User: The target is the HTH-type transcriptional regulator SarZ from Pelagibacter sp.

Target sequence: MYSTMRSNSNIRDFKYFQNSLGFKINKLSKELKRYSSKIIQDYPSLGIPELFTLNVVGENKKEITIKYISSVHWADQAEISRGVQKLIKLGLIYKRANEDDLRYTLLQVTDEGKKLHKELLKKQTDRNKKLLKDFSNEEINHMQKLLDKLLISSQKYLIFN

Starting minibinder: SDFSELLMELVDEFLKAIKKAKNEEEERRLILKFIRIIASLILTATQLTDEDIKRVAKRLGMTAKELEKAVALYLDGDDDGAYKMLKEALKRRQ

Folding the sequences together gives this model.
């Protein structure tokens, strides 16, 4: 009976949500966050927002703003600001007012921040190599193109609705 | 390409929304949101080309250098400067 119900009970319809693109993207995002948590597990003061912020600040040779960081990730600026303050407190980045210091705070990695960023970046790069080991360069490039298109599509709907 | 065409559709939807804006506060919010989207694409989209930027700028009534300047101002935290540049370009389109 269950076998007949599975065959005739619209098993494809029952799994429609689980096969949706939105569900799969969210599931993959959670798995990638799990990998990132393992990478920073020896640094209990760091969360995923701090890892991301350190990556963005450390990758830039120039001082950058919170606006720059939030434009890379689309994160809430208040959340990024809290992560920035935590990294400053840990001595991993520092802030400096530019010549118009009433409006702009510039951020850069400290020497200790550079060392940690290098170490964590190597671990992240090694993880990404493993993740993509069974994919061709063509497949990787195609996925990147599709993700770029999806980001535009999502912005088109979010702006005007 | 499909990416470039979709990008120009996004620009057209922004231009439609600006025409319908009820007041300057809504206009400013739409302009800054659009600039943030373009900034994000410049920083993260692998398919975005210099030709795409030129096409977007032209559709807005700007040069590519003017668009890049507005984005740079936004990324530096100068919302007013970025807003004014795009608002001036939109006025010239009329």
């Amino acid at each position: 009976m269950y076998s007949t119900m599975r065959s005739n009970s619209n098993i494809r319809d029952f799994k429609y949500f689980q096969n949706s693109l939105g569900f799969k993207i969210n599931k993959l995002s959670k798995e990638l966050k799990r990998y990132s948590s393992k990478i920073i597990q020896d640094y209990p003061s760091l969360g995923i927002p701090e890892l991301f912020t350190l990556n963005v600040v450390g990758e830039n040779k120039k001082e950058i703003t919170i606006k720059y960081i939030s434009s890379v990730h689309w994160a809430d600026q208040a959340e990024i600001s809290r992560g920035v303050q935590k990294l400053i407190k840990l001595g991993l980045i520092y802030k400096r007012a530019n010549e118009d210091d009433l409006r702009y705070t510039l951020l850069q990695v400290t020497d200790e921040g550079k060392k940690l960023h290098k170490e964590l970046l190597k671990k992240q790069t090694d993880r990404n190599k493993k993740l993509l080991k069974d994919f061709s360069n063509e497949e990787i490039n195609h996925m990147q193109k599709l993700l770029d298109k999806l980001l535009i599509s999502s912005q088109k709907y979010l702006i005007f609705n | 390409s499909d990416f470039s065409e979709l990008l120009m559709e996004l620009v057209d939807e922004f231009l439609k929304a600006i025409k319908k804006a009820k007041n300057e506060e809504e206009e400013r919010r739409l302009i800054l949101k659009f600039i943030r989207i373009i900034a994000s694409l410049i920083l993260t989209a692998t398919q975005l080309t210099d030709e795409d930027i030129k096409r977007v700028a032209k559709r807005l009534g700007m040069t590519a250098k003017e668009l890049e300047k507005a984005v740079a101002l936004y990324l530096d935290g100068d919302d007013d400067g970025a807003y004014k540049m795009l608002k001036e370009a939109l006025k010239r389109r009329q």

Advisor: All structures and binding outcomes here are computed predictions, not measurements.

User: How does changing the binder's glutamate 9 to lysine, leucine 30 to valine and serine 40 to glutamine affect binding strength?

Advisor: Predicted strength decreases from the starting design, which remains the baseline. Position 9 loses its salt bridge to target Lys156, and position 40 its hydrogen bonds to target Ser71 and Trp74. These losses probably outweigh Val30's new contact with target Phe160.

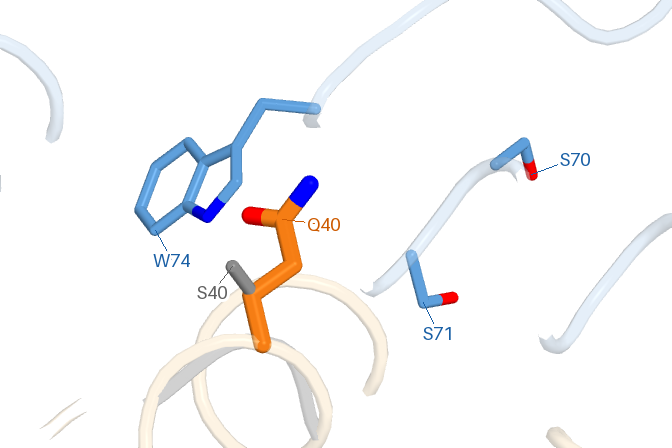
Serine 40 (gray) to glutamine (orange), with target Ser70, Ser71 and Trp74 (blue). These views use one predicted model apiece and draw its polar contacts as dashes; the text follows the consensus of the predictions, so the two can differ.

User: Is alanine 45 to asparagine, with tyrosine 74 to aspartate and aspartate 79 to glutamine, an upgrade?

Advisor: No, a predicted downgrade. Asn45 meets target Asp148, while the salt bridge to target Lys67 moves from position 79 to 74. That may not compensate for removing the tyrosine ring that lies against this lysine.

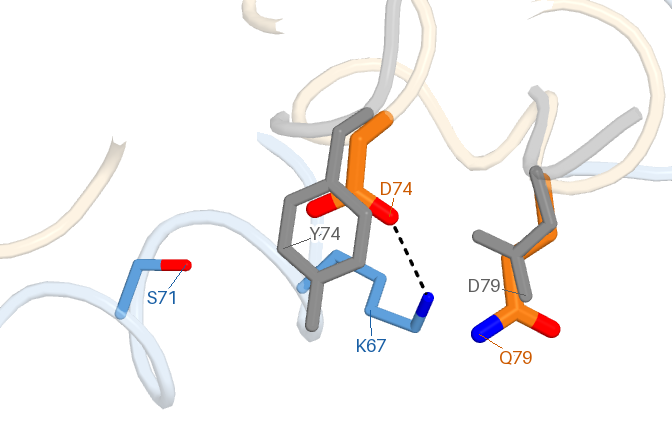
Tyrosine 74 to aspartate and aspartate 79 to glutamine, with target Lys67 and Ser71.

User: Glutamate 13 to tryptophan, glutamine 47 to lysine and glycine 77 to isoleucine: improvement or regression?

Advisor: A large predicted regression. Trp13 and Ile77 add packing, but position 47 loses its hydrogen bond to target Lys145's backbone. Placing positive charge beside that lysine, or replacing a flexible loop glycine, may be the cost.

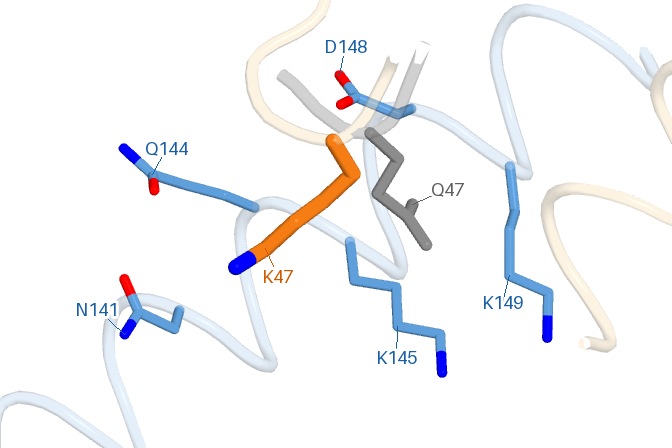
Glutamine 47 to lysine, with target Lys145 and Asp148.

User: Would phenylalanine 3 to asparagine, phenylalanine 14 to tyrosine and leucine 43 to asparagine enhance or reduce affinity?

Advisor: They are expected to do neither. The asparagines trade packing for hydrogen bonds to target Lys145 and Ser71, perhaps an even exchange. Tyr14 keeps a ring against target Phe160.

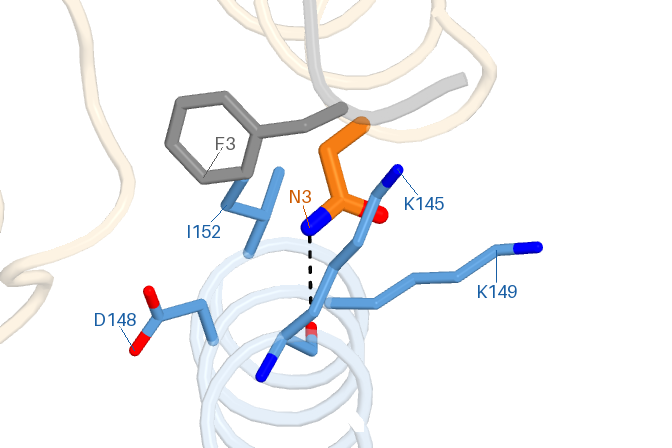
Phenylalanine 3 to asparagine, with target Lys145, Lys149 and Ile152.

User: Do threonine 44 to valine, glutamine 47 to glutamate and aspartate 76 to serine improve or spoil binding?

Advisor: Seemingly neither, as modelled. Valine, shaped like threonine, still rests on target Val72. Glu47 loses the hydrogen bond to target Lys145's backbone, suggesting that bond is dispensable.

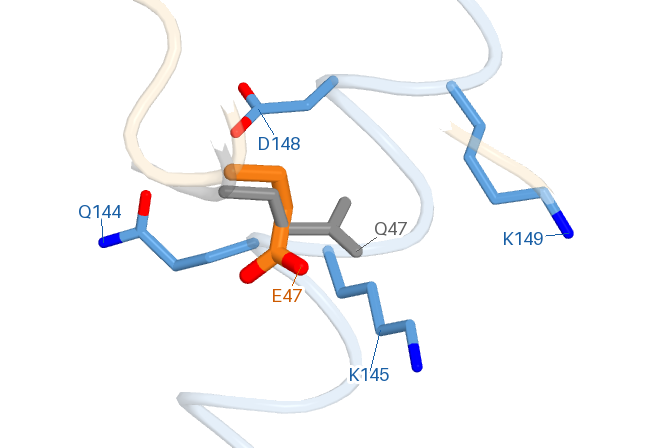
Glutamine 47 to glutamate, with target Lys145 and Asp148.

User: Leucine 10 to phenylalanine, glutamate 13 to valine and aspartate 79 to glycine: gain, loss or wash?

Advisor: A predicted wash. Phe10 and Val13 add hydrophobic contact with target Phe160, while Gly79 gives up the salt bridge to target Lys67. The effects may cancel.

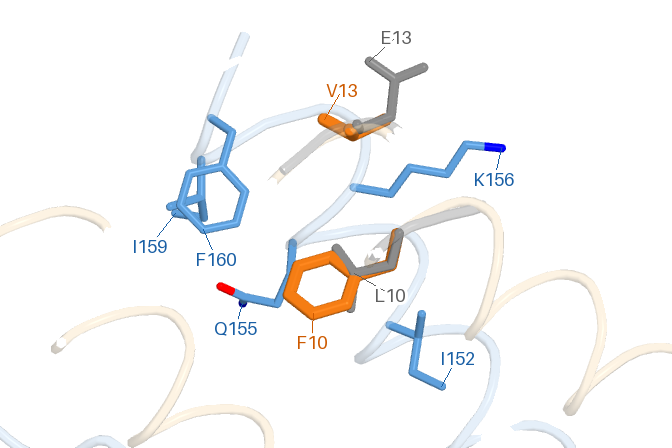
Leucine 10 to phenylalanine and glutamate 13 to valine, with target Ile152, Lys156 and Phe160.

User: What is the impact of leucine 6 to phenylalanine, leucine 7 to valine and aspartate 78 to glutamate?

Advisor: Computed binding strength decreases. Phe6 reaches target Ile152 and Ser153, but Val7 and Glu78 nearly let go of target Ile152 and Tyr104, respectively. The bulkier ring may also unsettle neighbouring packing.

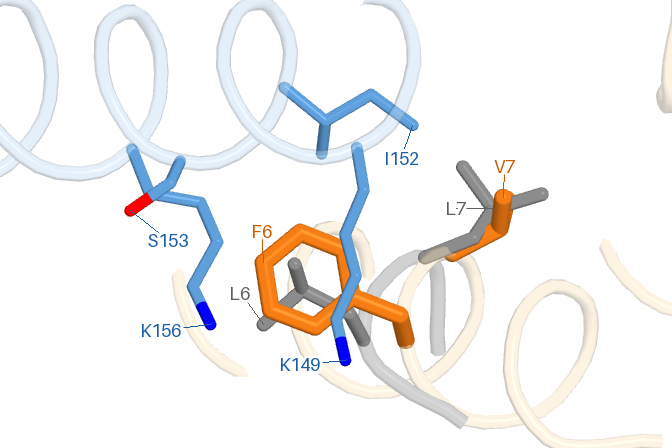
Leucine 6 to phenylalanine and leucine 7 to valine, with target Lys149, Ile152 and Ser153.

User: Do arginine 36 to tryptophan, alanine 45 to arginine and aspartate 76 to phenylalanine upgrade the baseline?

Advisor: No, the prediction is a sideways move. Trp36 spreads over target Ser70, Ser71 and Trp74, and Phe76 reaches target Thr65 and Leu106. Packing lost by binder Leu7, Ile37 and Leu43 may offset this.

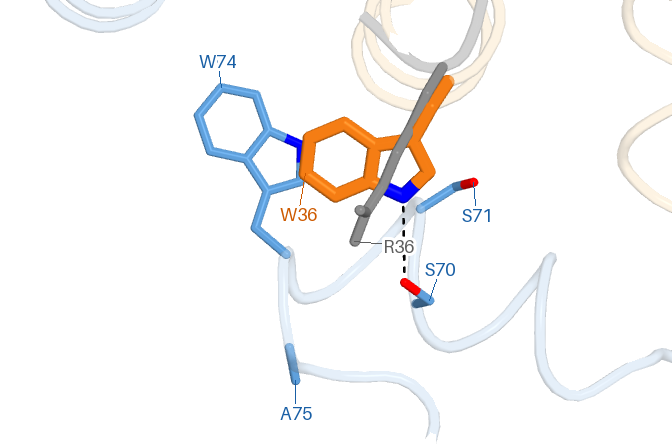
Arginine 36 to tryptophan, with target Ser70, Ser71 and Trp74.

User: Is aspartate 2 to tyrosine, with phenylalanine 3 to leucine and leucine 7 to methionine, an improvement or a regression?

Advisor: Neither; this mutant is predicted to perform on par. The salt bridge from position 2 to target Lys149 goes, but Leu3 and Met7 still cover target Ile152, which apparently accepts various hydrophobic partners.

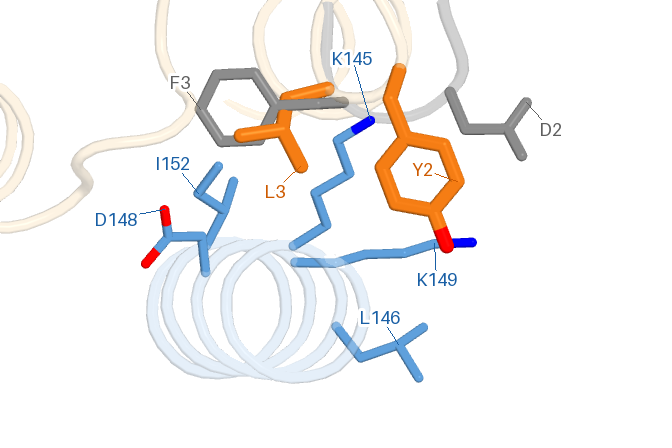
Aspartate 2 to tyrosine and phenylalanine 3 to leucine, with target Lys145, Lys149 and Ile152.

User: Are leucine 6 to tyrosine, glutamate 9 to arginine and glycine 77 to arginine affinity-enhancing or affinity-reducing?

Advisor: They are expected to be strongly reducing. Despite new hydrogen bonds to target Ser153 and Arg103, the salt bridge to target Lys156 disappears. Charge reversal at 9 and replacement of Gly77 are again suspects, though neither is isolated.

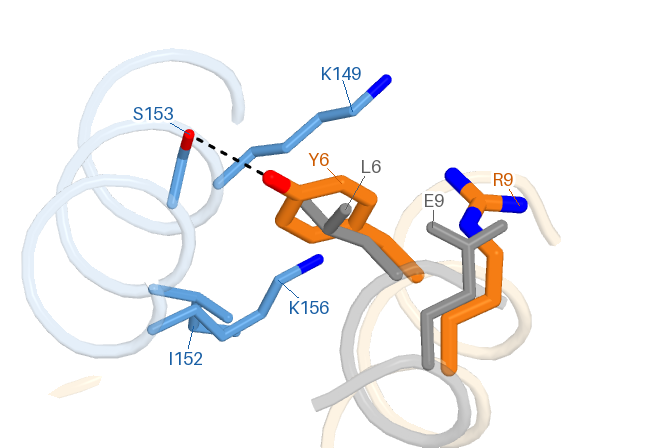
Leucine 6 to tyrosine and glutamate 9 to arginine, with target Ser153 and Lys156.

User: Would aspartate 2 to tyrosine, glutamate 9 to aspartate and serine 40 to valine improve or spoil binding?

Advisor: They are predicted to spoil it. Asp9 keeps its salt bridge, and Tyr2 has been tolerated in another combination. Suspicion falls on Val40, which lacks the hydroxyl that bonds to target Ser71 and Trp74.

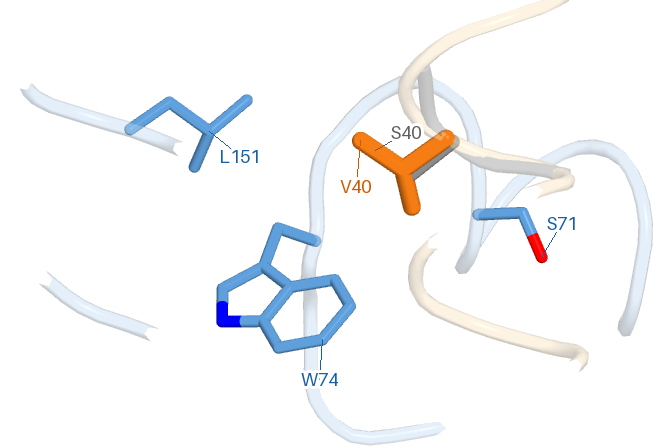
Serine 40 to valine, with target Ser71 and Trp74.

User: Quick check on glutamate 13 to serine, lysine 33 to glutamine and arginine 36 to lysine: gain, loss or wash?

Advisor: A predicted gain, and this mutant becomes the baseline. Gln33 exchanges packing against target Ile159 for a hydrogen bond to target Gln155, while Ser13 and Lys36 make little contact. The new bond plausibly helps, but the substitutions share the credit.

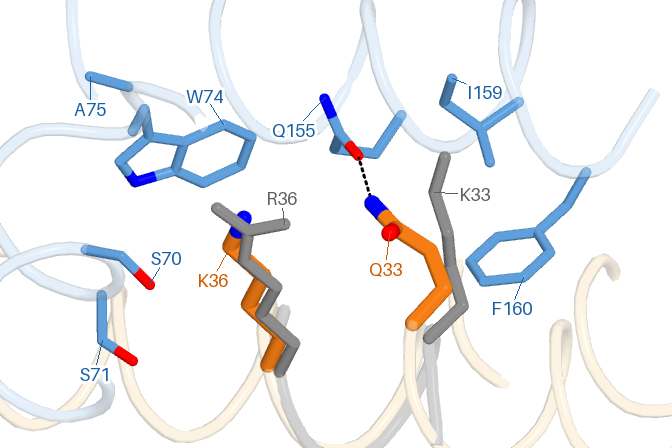
Lysine 33 to glutamine and arginine 36 to lysine, with target Ser70, Trp74 and Gln155.

User: How do phenylalanine 14 to leucine, leucine 43 to lysine and aspartate 76 to alanine affect binding?

Advisor: Predicted strength falls sharply. Binder positions 10, 14 and 30 all lose target Phe160, and Lys43 loses target Val72. Uncovering that ring and bringing charge to a hydrophobic patch are both plausible causes.

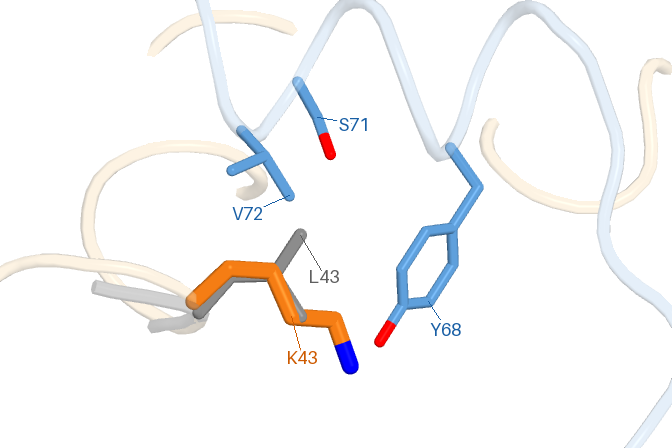
Leucine 43 to lysine, with target Tyr68 and Val72.

User: Is valine 11 to threonine, with alanine 45 to serine and aspartate 76 to alanine, an upgrade?

Advisor: Yes, a predicted upgrade, and all three join the baseline. Ser45 gains a hydrogen bond to target Asp148 as binder Thr46's backbone loses one. Thr11 has no lasting contact and Ala76 only grazes the target, so the contacts leave the gain largely unexplained.

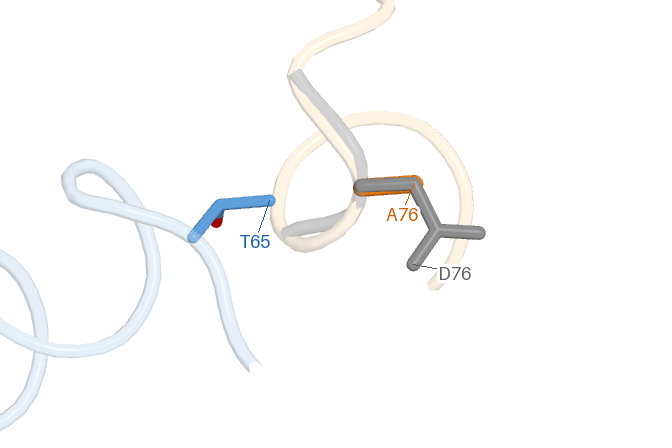
Aspartate 76 to alanine, with target Thr65.

User: Aspartate 2 to glutamine, serine 45 to histidine and leucine 75 to serine: improvement or regression?

Advisor: A computed regression. His45 drops the hydrogen bond to target Asp148, and Gln2 turns the salt bridge with target Lys149 into a hydrogen bond. Ser75's added backbone bond to target Tyr68 apparently cannot compensate.

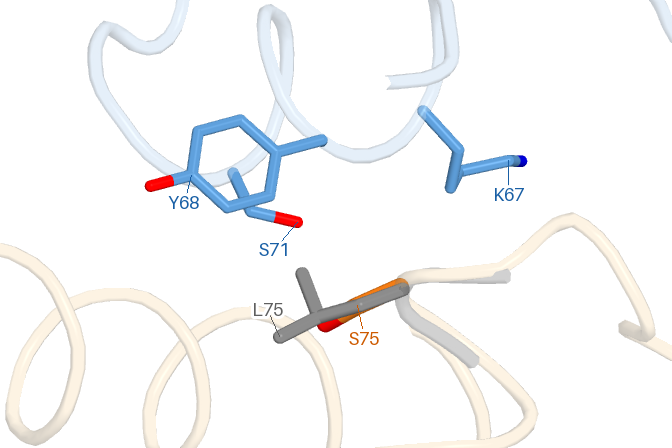
Leucine 75 to serine, with target Lys67 and Tyr68.

User: Should leucine 6 to alanine, leucine 10 to methionine and isoleucine 37 to threonine enhance or reduce affinity?

Advisor: They are expected to enhance it, making this the baseline. Ala6 touches less of the target, flexible Met10 keeps leucine's partners, and Thr37 trades aromatic contacts for a hydrogen bond to target Gln155. That amide may prefer a polar neighbour, though no substitution is tested alone.

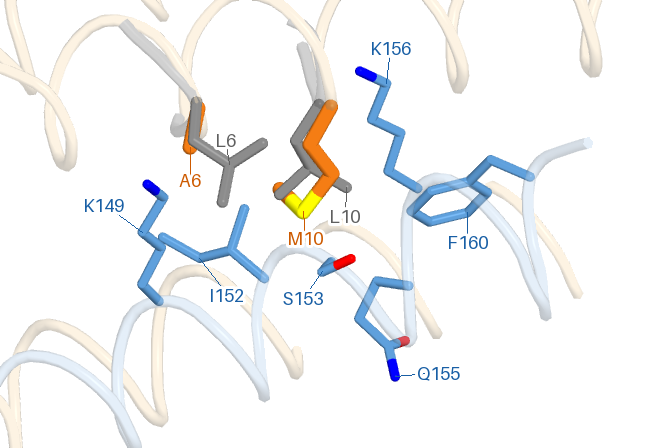
Leucine 6 to alanine and leucine 10 to methionine, with target Lys149, Ile152 and Phe160.

User: Do methionine 10 to tryptophan, serine 13 to isoleucine and alanine 76 to leucine tend to improve or spoil binding?

Advisor: They spoil it, by prediction. Each larger side chain keeps the same partners, including target Lys156 for Trp10 and Ile13, so the contacts do not explain the decline.

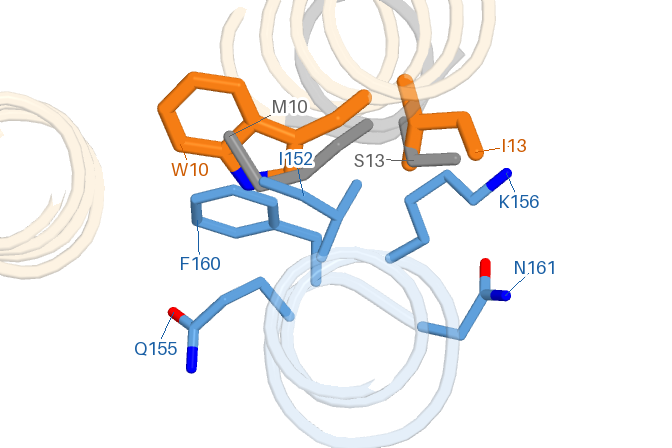
Methionine 10 to tryptophan and serine 13 to isoleucine, with target Lys156 and Phe160.

User: Phenylalanine 34 to leucine, alanine 76 to tyrosine and aspartate 78 to glycine: gain, loss or wash?

Advisor: A large predicted loss. Binder positions 10, 30, 33 and 34 release target Phe160, and Gly78 loses the hydrogen bond to target Tyr104. This probably outweighs Tyr76's extensive new contacts around target Thr65 and Tyr68.

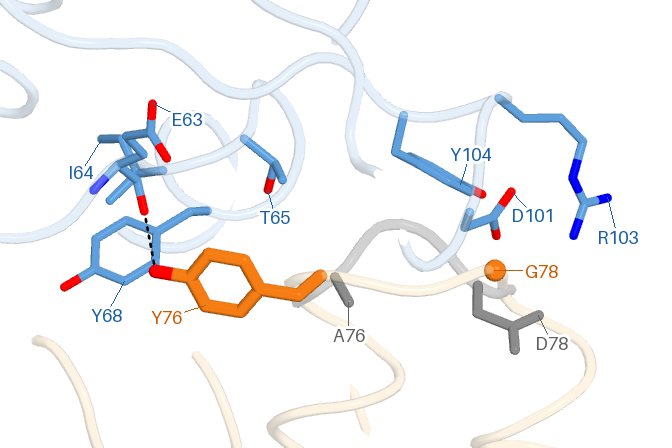
Alanine 76 to tyrosine and aspartate 78 to glycine, with target Thr65, Tyr68 and Tyr104.

User: Which design is best overall, and what does this target want?

Advisor: The baseline carrying Ala6, Met10, Thr11, Ser13, Gln33, Lys36, Thr37, Ser45 and Ala76 is predicted to bind far better than the start, with a confidently modelled interface.

Final sequence: SDFSEALMEMTDSFLKAIKKAKNEEEERRLILQFIKTIASLILTSTQLTDEDIKRVAKRLGMTAKELEKAVALYLAGDDDGAYKMLKEALKRRQ

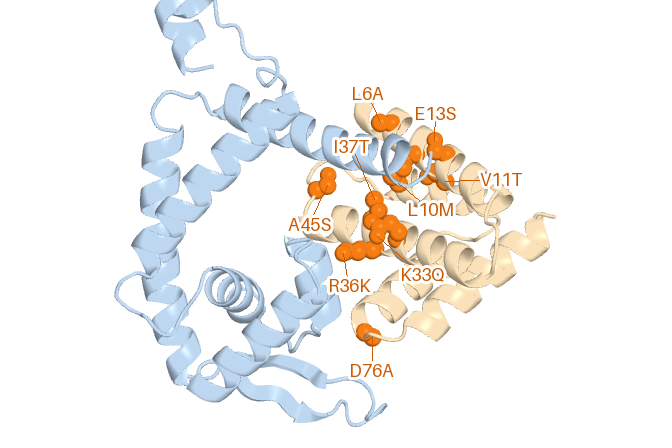
The final complex, with the target pale blue, the binder pale orange and substituted side chains as orange spheres.

Because substitutions come in groups, individual preferences are inferences. The predictions favor hydrophobic cover for target Phe160 from binder Met10, Phe14, Leu30 and Phe34, for target Ile152 from binder positions 3, 7 and 41, and for target Tyr68 and Val72 from binder Leu43.

They also favor specific polar partners: an acid at binder position 9 for target Lys156, Gln33 and Thr37 for target Gln155, Ser40 for target Ser71 and Trp74, Ser45 for target Asp148, and Asp78 for target Tyr104.

In the binder, they argue against positive charge at 9, 43 or 47, aromatic bulk at 6, replacing Ser40 or Gly77, and removing the rings at 14 or 34.